The target is prefoldin subunit alpha from Candidatus Methanomassiliicoccus intestinalis. The site is almost entirely helical and draws on stretches near both ends of the chain, where leucines lie among charged and polar side chains.

Target sequence: MNEDELRQAMSTLELYRNQLASIAENQQLIQVSVEELARARETFVQYKNAEPGSELLIPIGGSSFVFAKVEVNDKAIVGVGTGISMEKPIDEAIVLMEDRAKELMTSLETLVNRRMEIEAKAEELTYLVQQEISALNGQ

The binder is an antibody Fv, with this starting sequence: VH: QVQLLQSGAELVRPGSSVKISCKASGYTFTFFNMHWVKQRPGQGLEWIGQISPRNGDTHYNGNFRDKATLTADKSSSTAYMHLSSLTSEDSAVYFCARDLLLLDAFDYWGQGTLVTVSA VL: DIQMTQSPASLSVSVGETVTITCRASENSFGSLIWYQQKQGKSPQLLVYAADRLADGVPSRFSGSGSGTQYSLKINSLQSEDFGSYYCQHSYSGTATFGAGTKLEIK

In silico complex, binder last:
């Protein structure tokens, strides 16, 4: 590896670092959304199965809950995108949460595969650079 | 003065095979992957596959997995592509190209090898 | 299975005009989009890599931009030597895919 090739290698490693940072940010955002959907689904399931008049803890965010009594448990208001919400039967609301989570999990799989590919390339290039530096120092 | 020099044009019969060479000079052959690209007359570019000359590892476009075999000889700094069971669809110019340090960006290209498959 | 949609398929423009060629990938490229120029009868030449980095020796009138799945190559103040075909490229899982190409003709 000559001086120009070594300079190109260092520049390429910087590019990989930036790509990995971008992927990590996207993974984090998707993971948070998947967790939110899982909690919503679980709450809908508990709400559906609750007896009228019973007490339920409703998560309101910020690691906080309110006590509520169940009155009507056959429907829910769900967001359907762009700030719009619609009333849905409770079983359809559960399926909607499951379907959205599945879509996000597919996107997450794609990001993980891309991250692994870039990590492998960065690792290989780092190894080559270290070998070249060792050869120069042995001179 | 990186240079990729490919073997000359080939005129071959259907059902035969051909082996195209790509001799590299002006750089450390084992540090850069070599890619192969097909271009039929008046058509676009089609990626065939790549090889790491360091360890012989290969990746192929699925459309070429049963058509092309890539090899490399470290001692002569030469990459090879073997094309088998030739048909008229294989008549094209074939390029070798150097990967810019695993970026999959091809910074130097061979001059191309014309393969003509004629009955 | 990466799909690349490159547009337009051809352009006829005058010297001095500004040209934009676009490329859309079916999956996020995370800035790994590449552009090549191929003059008639010649091998392709690298113009842009990593979406916006010019290869050595490429005139500054060329620029690349974009992110995610949408990328562009811009040629400011077109010169007569810029005619030819332009290809984008995306890479995924050790494989590469080219766009269908854009033929740039001088009016």
């Amino acid at each position: 590896m000559n001086e120009d090739e070594l300079r190109q290698a260092m520049s390429t490693l910087e590019l990989y670092r930036n790509q990995l940072a971008s992927i990590a940010e996207n993974q984090q955002l998707i993971q948070v959304s998947v967790e939110e959907l899982a909690r919503a689904r679980e709450t809908f399931v508990q709400y559906k199965n609750a007896e009228p008049g019973s007490e339920l803890l409703i998560p309101i965010g910020g690691s906080s809950f309110v006590f509520a009594k169940v009155e009507v448990n056959d429907k829910a208001i769900v967001g359907v995108g762009t700030g719009i919400s619609m009333e849905k039967p409770i079983d359809e609301a559960i399926v909607l949460m499951e379907d959205r989570a599945k879509e996000l999990m597919t996107s997450l799989e794609t990001l993980v595969n891309r991250r692994m590919e870039i990590e492998a390339k960065a690792e290989e290039l780092t190894y080559l650079v270290q070998q070249e530096i060792s050869a120069l120092n042995g001179q | 003065q990186v240079q990729l020099l490919q073997s000359g044009a080939e005129l071959v019969r259907p059902g035969s095979s051909v082996k195209i060479s790509c001799k590299a000079s002006g750089y450390t052959f084992t540090f850069f992957n070599m890619h192969w690209v097909k271009q039929r007359p008046g058509q676009g570019l089609e990626w065939i596959g790549q090889i790491s000359p360091r360890n012989g590892d290969t990746h192929y476009n699925g459309n070429f997995r049963d058509k092309a075999t890539l090899t490399a000889d470290k001692s002569s700094s030469t990459a090879y592509m073997h094309l088998s069971s030739l048909t008229s669809e294989d008549s094209a110019v074939y390029f070798c190209a150097r990967d810019l340090l695993l970026l999959d960006a091809f910074d130097y290209w061979g001059q191309g090898t014309l393969v003509t498959v004629s009955a | 299975d990466i799909q690349m949609t490159q547009s337009p398929a051809s352009l006829s423009v005058s010297v001095g005009e500004t040209v934009t060629i676009t490329c859309r990938a079916s999956e996020n490229s995370f800035g790994s989009l590449i552009w090549y120029q191929q003059k008639q009868g010649k091998s392709p030449q690298l113009l842009v890599y990593a979406a916006d980095r010019l290869a050595d020796g490429v005139p500054s009138r060329f620029s690349g931009s974009g992110s995610g799945t949408q990328y562009s190559l811009k040629i400011n103040s077109l010169q007569s030597e810029d005619f030819g075909s332009y290809y984008c490229q995306h890479s995924y899982s050790g494989t590469a895919t080219f766009g269908a190409g854009t033929k740039l003709e001088i009016k």

Residues are numbered sequentially along each chain, not by an antibody convention. All structures and outcomes here come from computation, and none is a measurement.

In the starting model, heavy-chain L101, L102 and L103 of CDR-H3 lie against target Q8, A9, T12, L15, Y16, K121 and E124. Salt bridges join heavy-chain D104 to target K121 and heavy-chain R54 to target E124, while the light chain reaches target L15, Q19, L111, R114 and E117. Each round alters the working design, the best so far, and is judged against it.

Round 1 makes the light-chain changes F30E/R53E. F30, in CDR-L1, rests against target I23, L111 and R114, and R53, in CDR-L2, lies on target L15. Computed binding goes down sharply, and the pair is dropped. The variant has no reliable pose, so its contacts cannot be read. Carboxylates probably suit these largely nonpolar patches poorly, although the two effects cannot be separated.

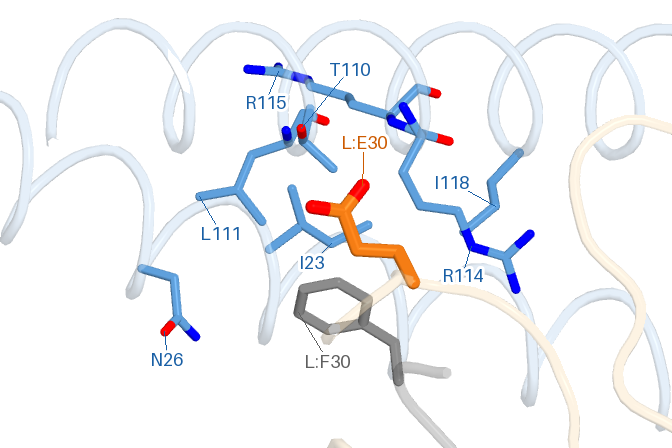
Light-chain F30E is overlaid on the earlier pose, with the old side chain in gray, the new one in orange and target residues, including I23, L111 and R114, in blue. Here and below, any dashes link polar atoms that lie close in one sampled model; the text goes by what most predictions agree on, which may be fewer bonds.

Round 2 combines heavy-chain R54F with light-chain E27S. The arginine, in CDR-H2, pairs with target E124 and touches L128; the glutamate, in CDR-L1, only grazes target T110. Predicted binding is essentially unchanged, and the working design stays. Neither new residue holds a steady contact, but heavy-chain R98 gains a salt bridge to target E5, and light-chain F30 trades its contact with target I23 for a backbone hydrogen bond to R114. These shifts may offset the lost ion pair.

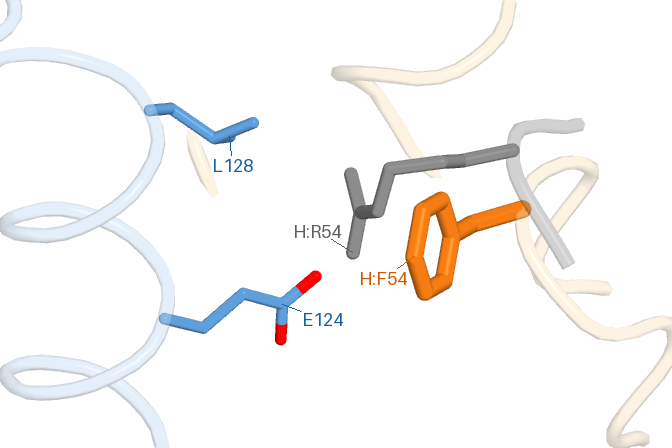
Heavy-chain R54F is shown beside target E124 and L128.

Round 3 tests light-chain R53L alone, replacing the arginine that lies on target L15. The result is a large predicted loss, with no dependable pose. Leucine might seem a natural partner for leucine, and the original contact does not explain the outcome. The arginine's length or charge may matter.

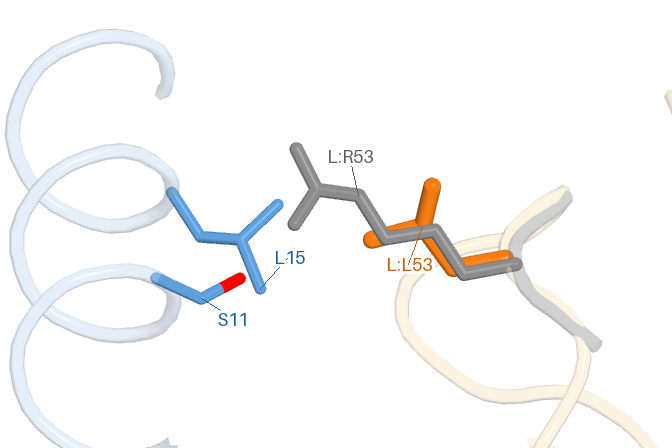
Light-chain R53L is overlaid on the earlier pose near target S11 and L15.

Round 4 introduces heavy-chain Y27V/R54Y. Y27, in CDR-H1, brushes target E5, while R54 meets target E124 and L128. Predicted binding is greatly reduced, and the antibody cannot be placed with confidence. Since another aromatic residue at position 54 is tolerated in round 2, the missing salt bridge is an incomplete explanation. Y27 may help to shape its loop.

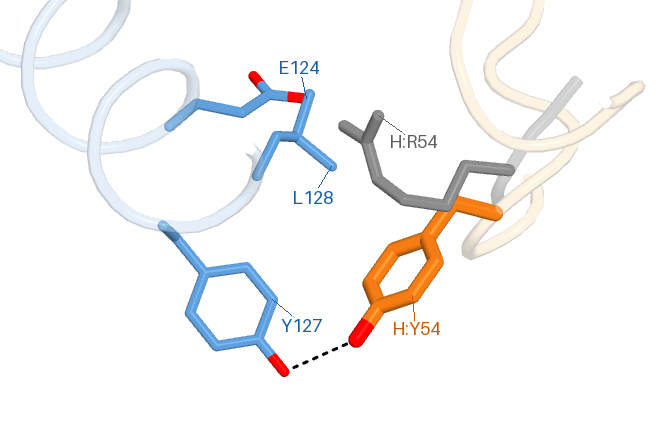
Heavy-chain R54Y appears with target E124, Y127 and L128.

Round 5 makes light-chain S32E/R53F. S32, in CDR-L1, hydrogen-bonds to target Q19 and R114, and R53 contacts target L15. The pair is predicted to impair binding severely, and no trustworthy pose emerges. Glutamate could in principle pair with target R114, but it may be too large for the serine's place. Replacing light-chain R53 could also account for the loss.

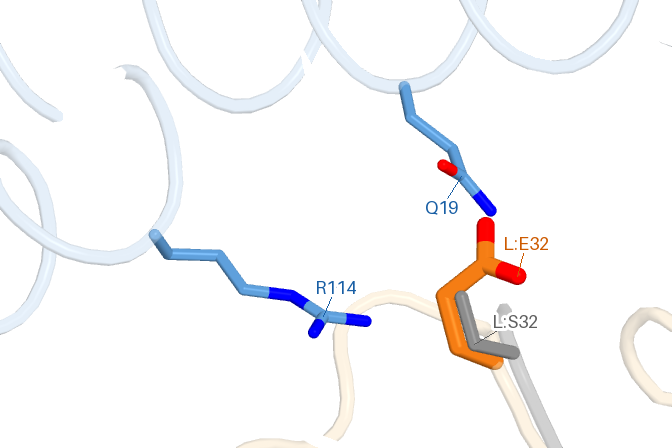
Light-chain S32E is overlaid on the earlier pose beside target Q19 and R114.

Round 6 makes the single change heavy-chain R54N, at the contact with target E124 and L128. Computed binding goes down, leaving the pose uncertain. A short, neutral asparagine cannot form the salt bridge, and it presumably lacks whatever compensates in round 2.

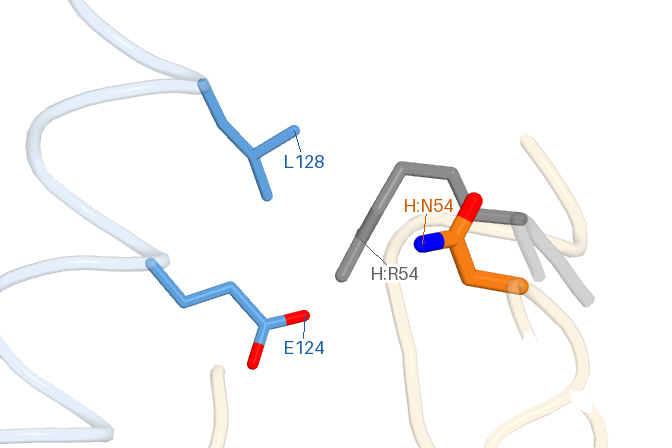
Heavy-chain R54N is drawn with target E124 and L128.

Round 7 tests light-chain F30S, exchanging the ring that rests on target I23, L111 and R114. A large predicted loss follows, and the starting sequence remains the working design. No reliable pose is available, but a small polar residue probably leaves this hydrophobic patch uncovered.

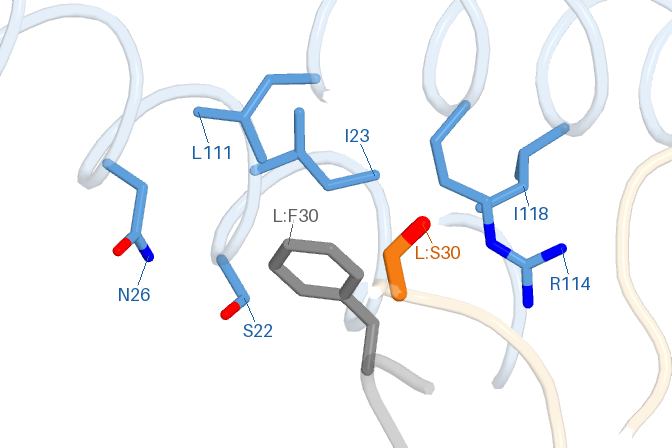
Light-chain F30S is overlaid on the earlier pose among target I23, L111 and R114.

Round 8 brings heavy-chain F32I/L102N. F32, in CDR-H1, leans on target E5. L102 touches target K121 and E124 and makes backbone hydrogen bonds to Y16 and K121. Predicted binding is reduced, and the new contacts cannot be assigned. Either change could disturb the packing or the shape of its loop.

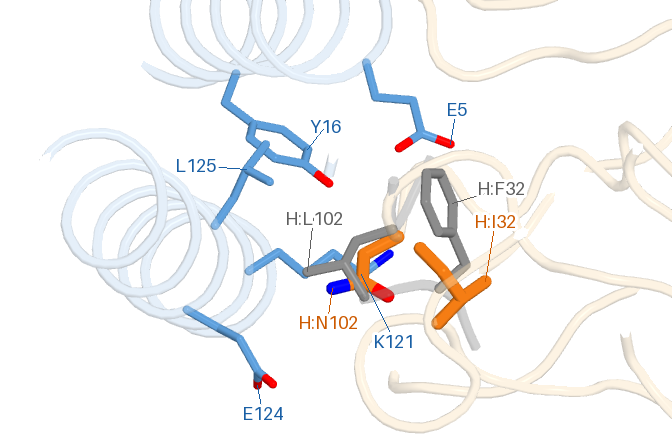
Heavy-chain F32I/L102N is shown with target E5, Y16, K121 and E124.

Round 9 pairs heavy-chain L102G with light-chain G94Y. The leucine lies against target K121 and E124, and the glycine, in CDR-L3, makes a backbone hydrogen bond to target E117. Computed binding goes up, and both changes enter the working design. Heavy-chain G102 keeps the backbone bonds to target Y16 and K121, which need no side chain. Light-chain Y94 keeps its own backbone bond and adds packing against target E117 and K121. Its ring plausibly covers the aliphatic stems of these charged residues, although this round cannot divide the credit.

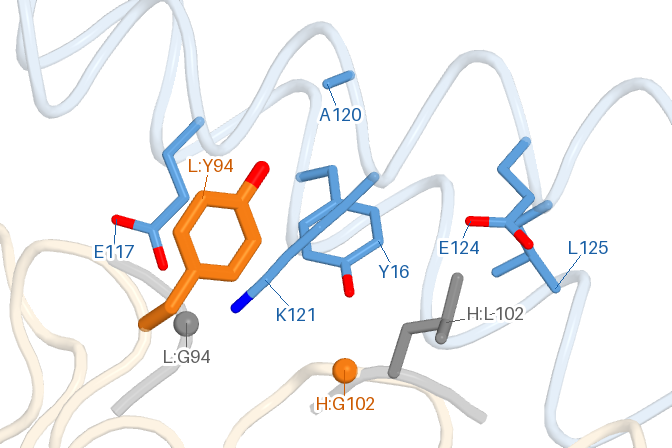
Heavy-chain L102G and light-chain G94Y appear with target Y16, E117, K121 and E124.

Round 10 makes light-chain S29D, at a CDR-L1 position with no steady target contact. Predicted binding is improved, and the change is carried forward. D29 only skims target T110 and R114. Nearby, light-chain F30 gains a backbone hydrogen bond to target R114 while leaving S22 and I23, and light-chain S93 gains a hydrogen bond to target N113. The benefit may come from a resettled loop, perhaps helped by attraction between the aspartate and target R114.

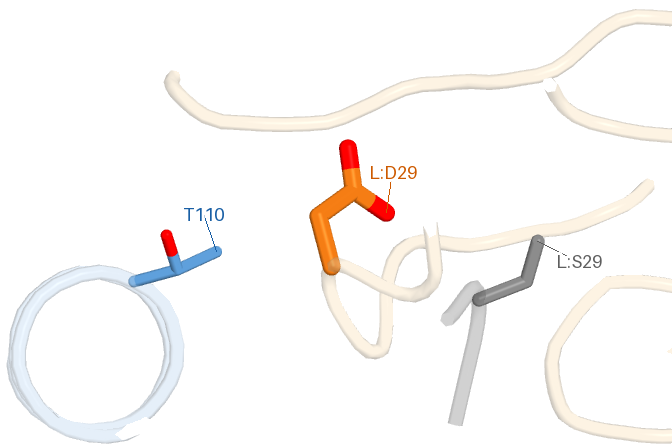
Light-chain S29D is shown near target T110, with the earlier binder overlaid on the new pose.

Round 11 tests light-chain F30I/Y94N. F30 now contacts target N26, L111 and R114, and Y94 covers target E117 and K121. The outcome is a predicted loss, so neither change is kept. The isoleucine sits against target Q19, I23 and L111 without the bond to R114, and the asparagine retains only the backbone bond to target E117. Light-chain Y92 also loses hydrogen bonds to target T110 and N113. The two rings may help to seat their neighbors.

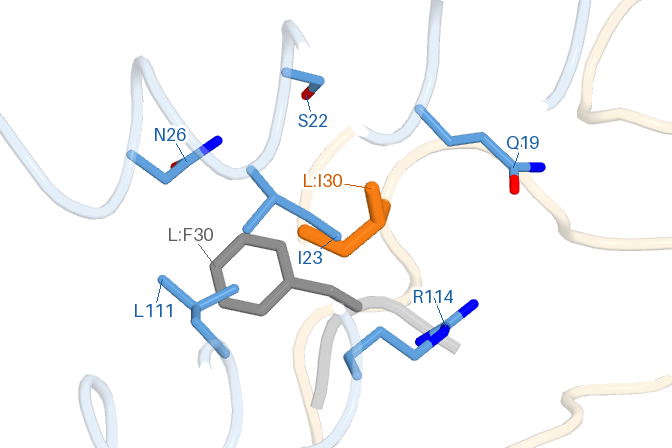
Light-chain F30I is drawn among target Q19, I23, N26, L111 and R114.

Round 12 introduces light-chain G31D/Y94G. G31, in CDR-L1, lightly touches target R114, while Y94 lies across target E117 and K121. Computed binding goes down steeply. The aspartate merely grazes target Q19 and forms no salt bridge, and G94 keeps its backbone bond without the packing. The backbone bond from light-chain F30 to target R114 also disappears. Removing the tyrosine may be especially costly now that heavy-chain position 102 offers target K121 no side chain either.

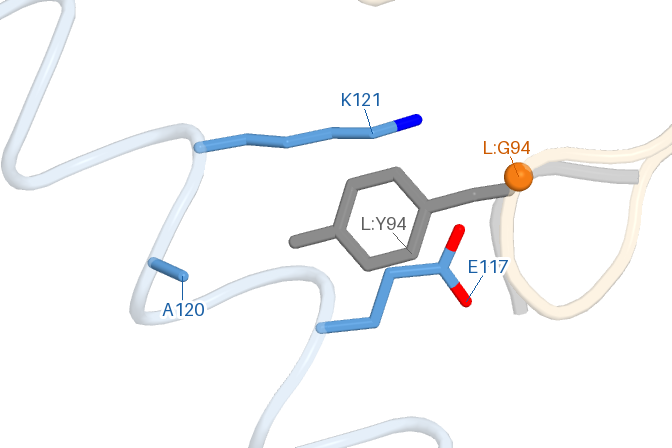
Light-chain Y94G is shown beside target E117, A120 and K121.

Round 13 makes light-chain S32G/Y94G, replacing the serine bonded to target R114 and the ring over target E117 and K121. Predicted binding is much reduced. The glycines make only glancing contact, with target Q19 and E117 respectively. Light-chain F30 regains target S22 and I23, and light-chain R53 bonds to target S11, but these additions apparently cannot replace what is lost.

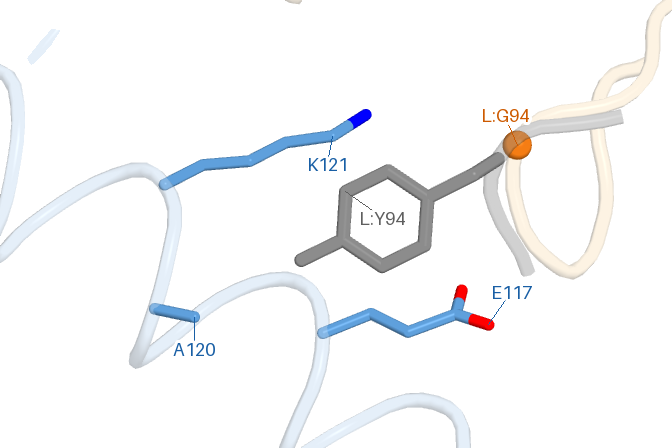
Target E117, A120 and K121 are drawn around light-chain Y94G.

Round 14 tests light-chain F30Q/Y94H, at the rings that meet target N26 and L111 and target E117 and K121, respectively. The pair is predicted to impair binding. The glutamine contacts target I23 and L111 and keeps the backbone bond to R114. The histidine keeps the backbone bond to target E117 but does not reproduce the tyrosine's packing, and light-chain Y92 and S93 lose contacts with target N113. More polar, smaller residues seem to fill these places less well.

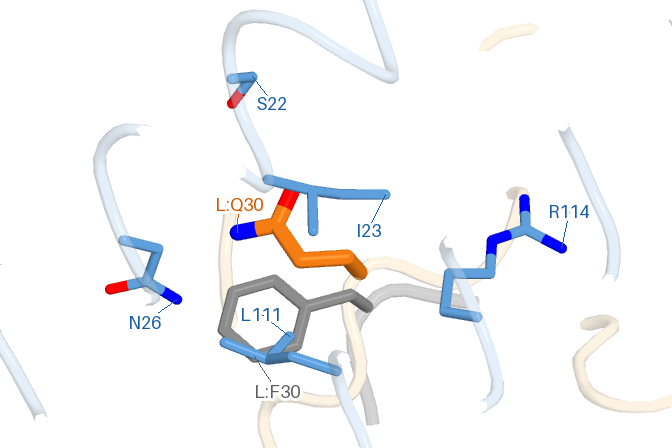
Light-chain F30Q appears with target I23, N26, L111 and R114.

Round 15 brings light-chain G31L/Y94G, changing the glycine that skims target R114 and the tyrosine on target E117 and K121. There is a large predicted loss. The leucine does nestle against target Q19, R114 and I118, and light-chain D29 gains a salt bridge to target R114. However, light-chain F30 and S32 lose their hydrogen bonds to that arginine, and G94 hardly reaches target E117. The new contacts probably fail to repay the rearrangement and the missing ring.

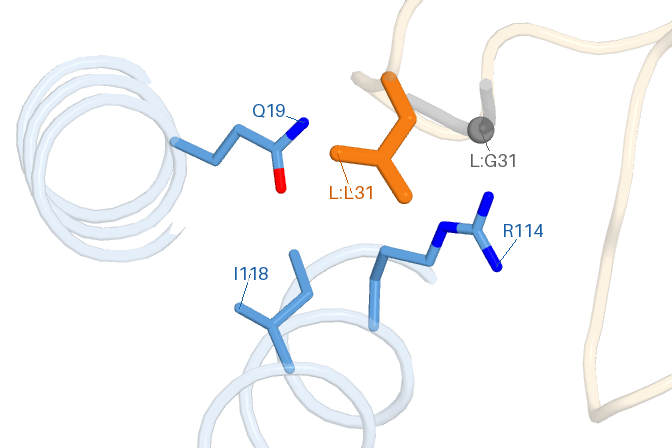
Light-chain G31L is shown with target Q19, R114 and I118.

Round 16 makes light-chain S91L/Y94D in CDR-L3. S91 just reaches target R114, and Y94 rests on target E117 and K121. Computed binding goes far down. Neither new residue holds a steady contact, and heavy-chain packing on target T12 and E124 is also diminished. Repulsion between the aspartate and target E117, or crowding by the leucine, could be responsible.

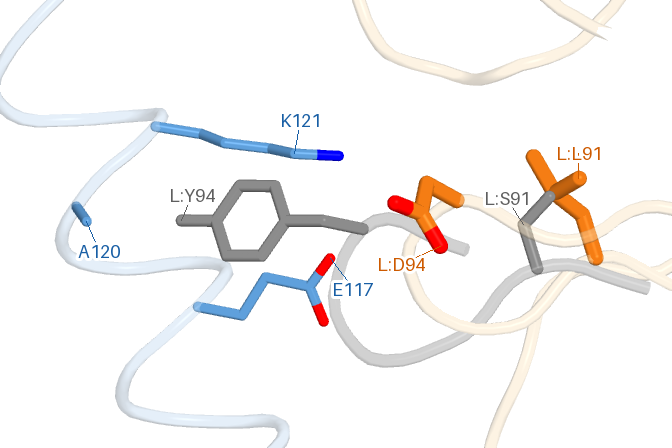
Light-chain S91L/Y94D is drawn near target E117, A120 and K121.

The best design overall is the working design from round 10, carrying heavy-chain L102G and light-chain S29D/G94Y. Its predicted binding is greatly improved over the start, and its interface is modelled with moderate confidence.

Final sequence: VH: QVQLLQSGAELVRPGSSVKISCKASGYTFTFFNMHWVKQRPGQGLEWIGQISPRNGDTHYNGNFRDKATLTADKSSSTAYMHLSSLTSEDSAVYFCARDLLGLDAFDYWGQGTLVTVSA VL: DIQMTQSPASLSVSVGETVTITCRASENDFGSLIWYQQKQGKSPQLLVYAADRLADGVPSRFSGSGSGTQYSLKINSLQSEDFGSYYCQHSYSYTATFGAGTKLEIK

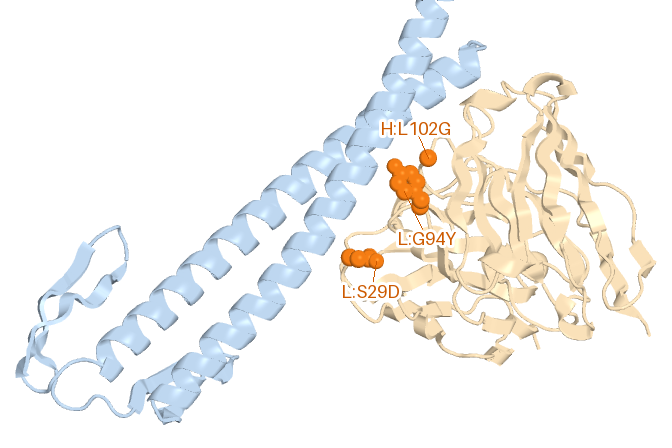
The final complex shows the target in pale blue and the binder in pale orange, with side chains that differ from the start as orange spheres.

The predictions favor a binder that lays nonpolar side chains along the target helices and surrounds them with polar bonds. Heavy-chain L100, L101 and L103 cover the region of target Q8, T12, L15 and Y16, with heavy-chain F31 and F32 alongside. Heavy-chain position 102 supplies backbone hydrogen bonds, for which glycine suffices in the presence of light-chain Y94. Heavy-chain D104 and R54 complement target K121 and E124, and no tested replacement of that arginine brings a predicted gain.

On the light chain, the predictions favor phenylalanine at 30 against target L111, arginine at 53 beside target L15, and tyrosine at 94 across target E117 and K121, although position 94 is only ever changed together with another. They also favor aspartate at light-chain 29, with light-chain F30, S32, Y92 and S93 maintaining hydrogen bonds around target T110, N113 and R114. The changes to avoid are those that shrink the rings at light-chain 30 and 94, replace light-chain R53, or add contacts at the expense of this hydrogen-bond network.